Client: My target is a YopX family protein from Eubacteriales. How can a minibinder complement a surface that mixes acidic, polar and aromatic side chains?

Target: MREILFKAKRKNWRDLPKEEWWVEGSYHHQTDYYGESCDKHYIIDGTETDMEGYGEHYEIDLETLCQYTGLKDKNGNRIWENDIISINTYDYMEPSEDFFGKVVYCEAWACWCIQQPDNEKPIPLCECEGSYQTDRFVEGSTFDNPELFEGE

Starting binder: GKSAAERLAERLKKKYPDHKVFVRAKPYKNVVLLNVYLIDEDGDVDSYRLLIKKKDVKEGGSVIARHEYDDGTVVEAEVSYEELKELEQ

This is the structural model for those sequences.
């Protein structure tokens, strides 16, 4: 079963150590608090619990919200929206094509794509597969490593 | 003459004498991506990549591009400024 996960930087992440910037879990949009309207966005980390036995809630910087693609790279790292990745493909035990770019969701095709720095059109990830093997590698993200994505 | 990618592959071959070693380079504005392929006698392929930030290599110098994988595999190559300039073309 494919996991449905999100990650985001915590609200006011610039005031936090780098290792505390990103949180992963379920996305929750809270619009009510004890009968009063509100507009709060959280990541709920179900691997930790508060005093009440619920998952730990982290308010987030909504502009950094990224969806999990359902894919992992060769090192077992989850591949997220806006990750910068490289892809090596093989056809019949021989190297074929290589791709490099950021992961984007293409609404026109309803699929995850790779946007290469020097190309105008994103390419569906299903078109970046080898007939024999496909290896993916997370290189960074556009949030933390924007310099990796700059084109010629 | 041999390309910089071919010379890099020959240096890596010394570490992996039982493998065919193939290197492809793709230059971007701030980085060069080296794709390293190791193919064993049975035709099984392991691929690795080394990412070189161009700013880390000064004229007359070199950089060691290195990546360590979770299974303990380490792939590394020393790339000189001259080789980097060749790979950018």
């Amino acid at each position: 079963m494919r996991e449905i996960l999100f990650k985001a930087k915590r609200k006011n992440w610039r005031d936090l150590p780098k290792e505390e910037w990103w949180v992963e879990g379920s996305y929750h949009h809270q619009t009510d608090y004890y009968g009063e309207s509100c507009d709060k966005h959280y990541i709920i980390d179900g691997t930790e619990t508060d005093m009440e036995g619920y998952g730990e809630h982290y308010e987030i910087d909504l502009e950094t919200l990224c969806q999990y693609t359902g894919l992992k790279d060769k090192n077992g790292n989850r591949i997220w929206e806006n990750d910068i990745i490289s892809i090596n493909t093989y056809d019949y035990m021989e190297p074929s094509e290589d791709f490099f770019g950021k992961v984007v969701y293409c609404e026109a095709w309803a699929c995850w794509c790779i946007q290469q720095p020097d190309n105008e059109k994103p390419i569906p990830l299903c078109e970046c597969e080898g007939s024999y093997q496909t290896d993916r590698f997370v290189e960074g993200s556009t949030f933390d490593n924007p310099e990796l994505f700059e084109g010629e | 003459g041999k390309s910089a990618a071919e010379r890099l592959a020959e240096r890596l071959k010394k570490k992996y004498p039982d493998h065919k070693v193939f290197v492809r380079a793709k230059p971007y504005k701030n980085v060069v991506l080296l794709n390293v392929y190791l193919i064993d006698e049975d035709g099984d392929v392991d691929s690795y990549r080394l990412l070189i930030k161009k700013k880390d290599v000064k004229e007359g110098g070199s950089v060691i591009a290195r990546h360590e994988y979770d299974d303990g595999t380490v792939v590394e190559a020393e790339v000189s400024y001259e080789e980097l300039k060749e790979l950018e073309q």

Consultant: Burying polar groups costs them their water, so the binder's sheet must offer replacement hydrogen bonds while covering the rings. All structures and binding outcomes here are computed, not measured. Each design mutates the best binder so far, the parent.

Client: What do R24K and R49N do?

Consultant: The predicted effect is large and positive. On strand 1, K24 keeps the arginine's salt bridge to target D98. On strand 3, N49 trades a salt bridge with target E139 for hydrogen bonds to S86 and N88, still touching F137. A short amide may suit that polar patch, though either mutation could be responsible. This becomes the parent.

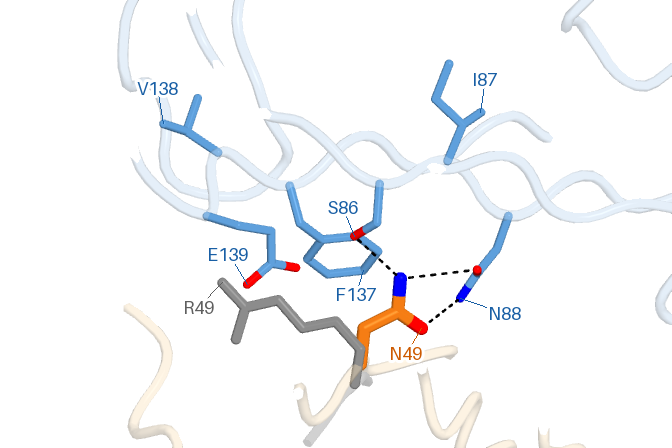
R49N near target S86, N88, F137 and E139, with the old side chain gray, the new one orange and target residues blue. These views use one predicted model apiece and draw its polar contacts as dashes; the text counts only contacts that most of the models share.

Client: And K29L, N49L and K53E?

Consultant: Strongly negative, with no reliable binding pose predicted. Leucine cannot make N49's hydrogen bonds, and glutamate puts a like charge where K53 pairs with target E147. Both are plausible causes, but the new contacts are unknown.

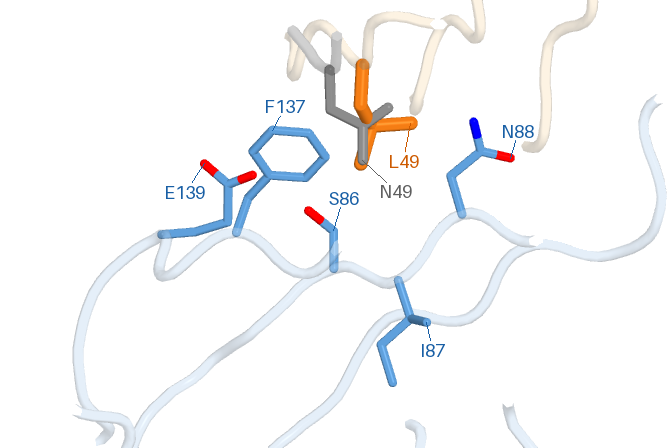
N49L near target S86, N88 and F137.

Client: What about K26R, Y28R and L33F?

Consultant: The predicted effect is sharply negative. The pose shifts, and although R26 keeps the salt bridge to target D98, R28 loses the tyrosine's contact with P117. F33 moves from target S86 to F100 and E139. Its bulk may displace the binder.

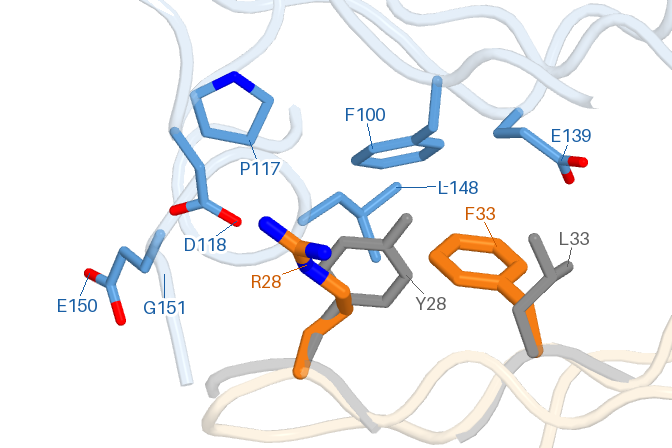
Y28R and L33F near target F100, P117 and E139, with the old binder laid onto the new pose.

Client: How do K29I and S47Y fare?

Consultant: They have a large negative predicted effect. I29 reaches target P117 and D118, but Y47 gives up serine's hydrogen bonds to K74, N88 and D135, reaching M93 instead. The ring probably fits that polar niche poorly.

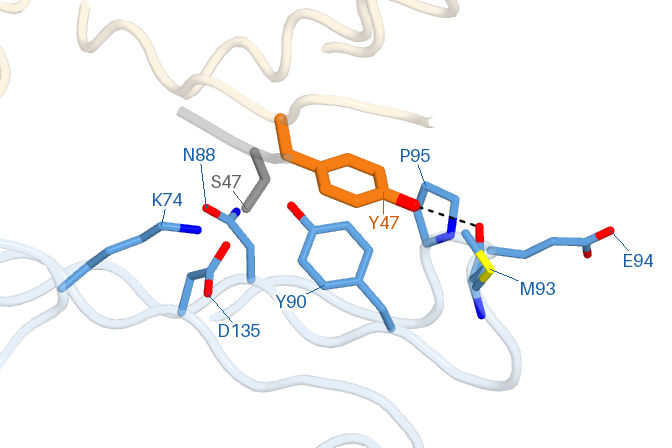
S47Y near target N88, Y90, M93 and D135.

Client: Suppose we take K26N, N30K and L33I.

Consultant: The prediction is positive, making this the parent. N26 replaces a salt bridge to target D98 with a hydrogen bond. In the loop, K30 exchanges hydrogen bonds to the target backbone for contact with L148. I33 settles against target F100, a sensible hydrophobic pairing, though the credit cannot be divided.

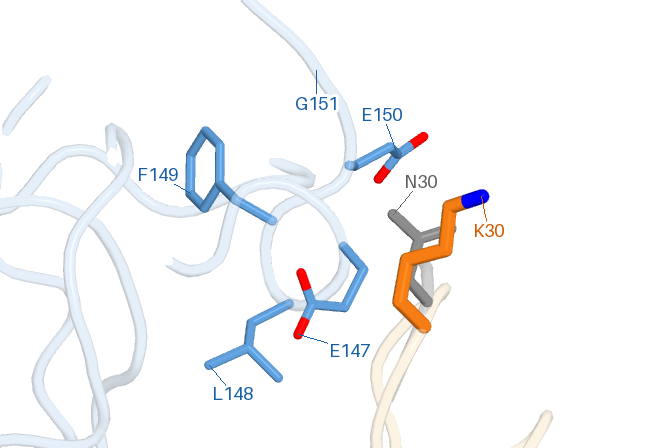
N30K near target E147, L148 and E150.

Client: What if K30N restores that asparagine, alongside V36I?

Consultant: The predicted effect is neutral, so the parent stays. N30 bonds to the target backbone at E147 and F149 instead of touching L148, and I36 only grazes N88. This suggests the previous gain owes more to binder positions 26 or 33.

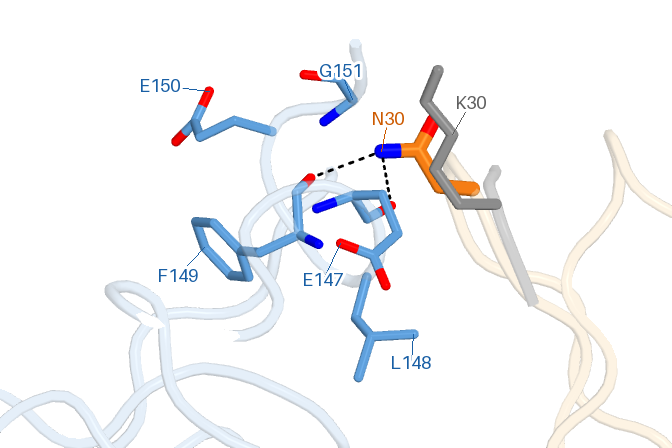
K30N near target E147, L148 and F149.

Client: And S47Q with Y48W?

Consultant: Markedly negative in the prediction. Q47 still makes hydrogen bonds, but no longer to target D135, and W48 finds no lasting partner. Both larger replacements for binder S47 lose D135, hinting that serine's short reach matters.

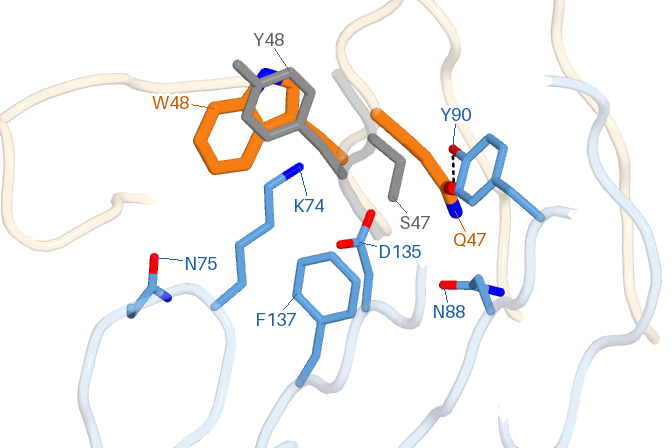
S47Q and Y48W near target K74, N88, D135 and F137.

Client: What follows from I39V and K53M?

Consultant: A negative predicted effect. V39 gains contact with target Y90. M53 lies against target E147 and L148 as the lysine does, but cannot form its salt bridge, so the missing charge is a likely cost.

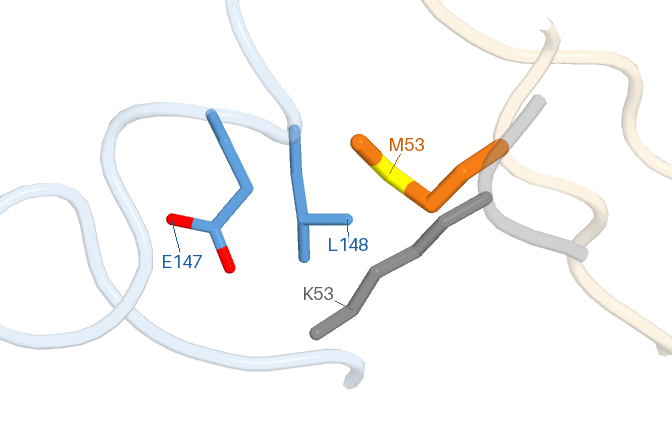
K53M near target E147 and L148.

Client: How about K24H, V31T and H67N?

Consultant: The predicted effect is heavily negative. Histidine, shorter and mostly uncharged, reduces the salt bridge with target D98 to a hydrogen bond and loses the S96 backbone. The more polar T31 keeps target L148 but loses F100. Either loss could matter, while binder position 67 stays off the interface.

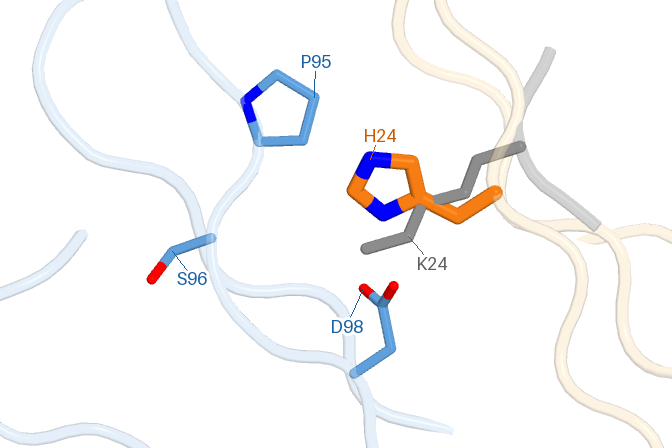
K24H near target P95, S96 and D98.

Client: And K29A with V31Y?

Consultant: This pair's predicted effect is strongly negative. Binder position 29 has no stable contact before or after. V31 nestles against target F100 and L148, whereas Y31 merely brushes P117, suggesting the ring is too big for that spot.

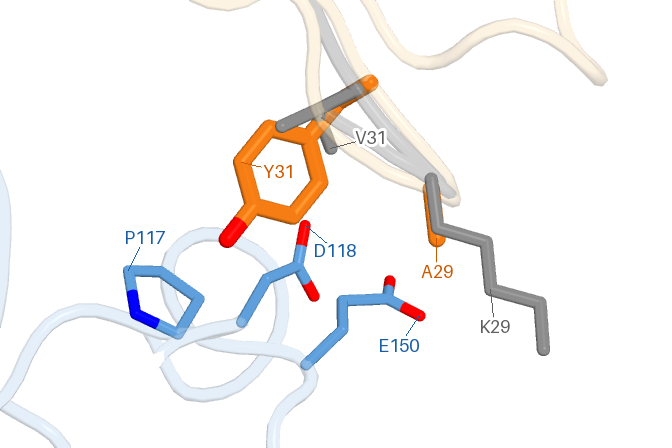
V31Y and K29A near target P117, D118 and E150, with the old binder laid onto the new pose.

Client: What do R11Q and E86R do in the binder's helices?

Consultant: Their predicted effect is positive, and both carry forward into the parent. Neither position holds a contact with the target, before or after. Elsewhere, binder F22 gains target P95 and binder I39 gains Y90, but other contacts disappear, so the cause is unclear.

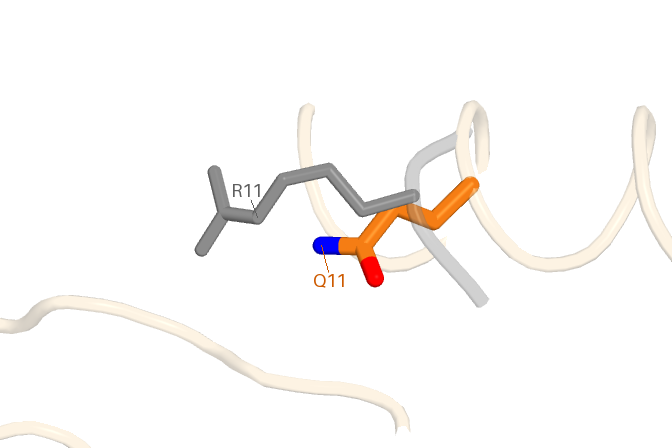
R11Q, with no target residue close enough to be drawn.

Client: What about N35H, V36E and I39V on strand 2?

Consultant: The prediction comes out negative. H35 keeps the hydrogen bond to target N88 and adds Y90, but leaves D98. E36 finds no partner, and V39 slips from target Y90 to M93. Glutamate also favors strands less than valine does, which may contribute.

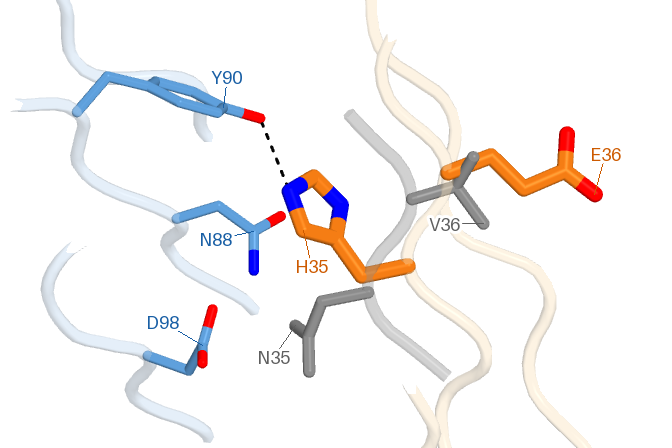
N35H and V36E near target N88, Y90 and D98.

Client: And F22L with N35R?

Consultant: Negative, by the prediction. L22 preserves the contact with target P95. R35 adds a salt bridge to target D98 and bonds to the I87 and F99 backbone, yet binder N26 loses its bond to D98. The new interactions may come at their neighbors' expense.

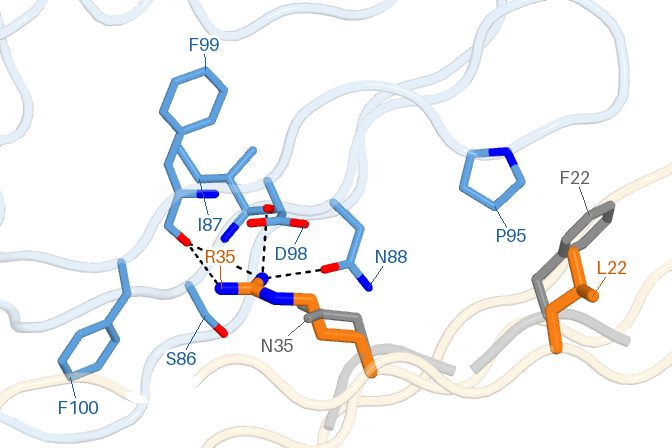
N35R and F22L near target I87, P95, D98 and F99.

Client: How do Y28F and N35F compare?

Consultant: The predicted effect is neutral, leaving the parent in place. F28 covers target F100 and P117 as tyrosine does, so the hydroxyl looks dispensable. F35 loses its hydrogen bond to target N88, but the backbone of binder V36 gains one, perhaps compensating.

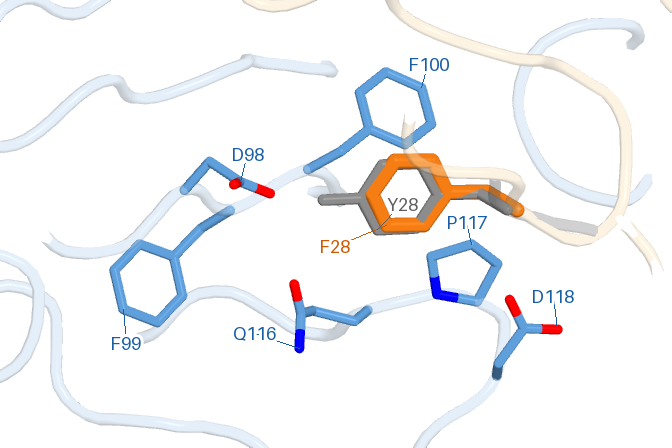
Y28F near target F100 and P117.

Client: And D18N with F22V?

Consultant: The predicted effect is negligible, and neither is kept. Binder position 18 remains clear of the target, while V22 still meets target P95, which apparently needs no aromatic partner.

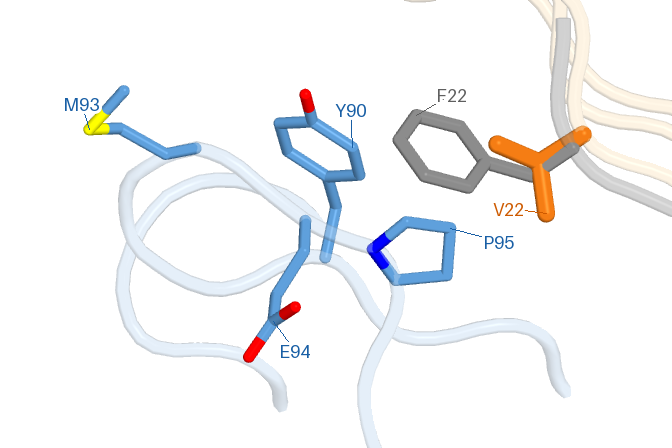
F22V near target P95.

Client: Which design is best overall?

Consultant: The one combining R24K, R49N, K26N, N30K, L33I, R11Q and E86R, with predicted binding far better than the start's.

Final binder: GKSAAERLAEQLKKKYPDHKVFVKANPYKKVVILNVYLIDEDGDVDSYNLLIKKKDVKEGGSVIARHEYDDGTVVEAEVSYEELKRLEQ

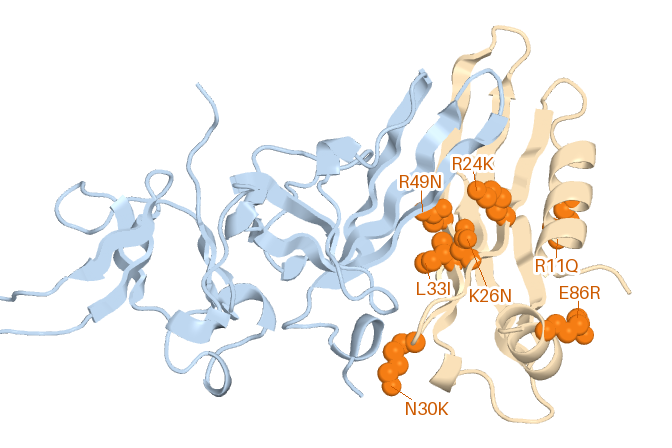
The final complex, with the target pale blue, the binder pale orange and side chains that differ from the start as orange spheres.

Client: So what does this target want?

Consultant: The predictions favor positive charge at binder positions 24 and 53, facing target D98 and E147. They favor short polar side chains at binder 47 and 49, bonding to target S86, N88 and D135. Target F100 and L148 suit compact hydrophobic partners, with binder V31 touching both and I33 touching F100, beside a ring at binder 28 that reaches target P117. Binder Y37 covers target Y90 and P95 but is never varied, while binder positions 22 and 30 appear tolerant.

They disfavor enlarging binder 31 or 47, aromatic bulk at 33, and removing the charge at 24 or 53. Because the mutations come in groups, each preference remains an inference.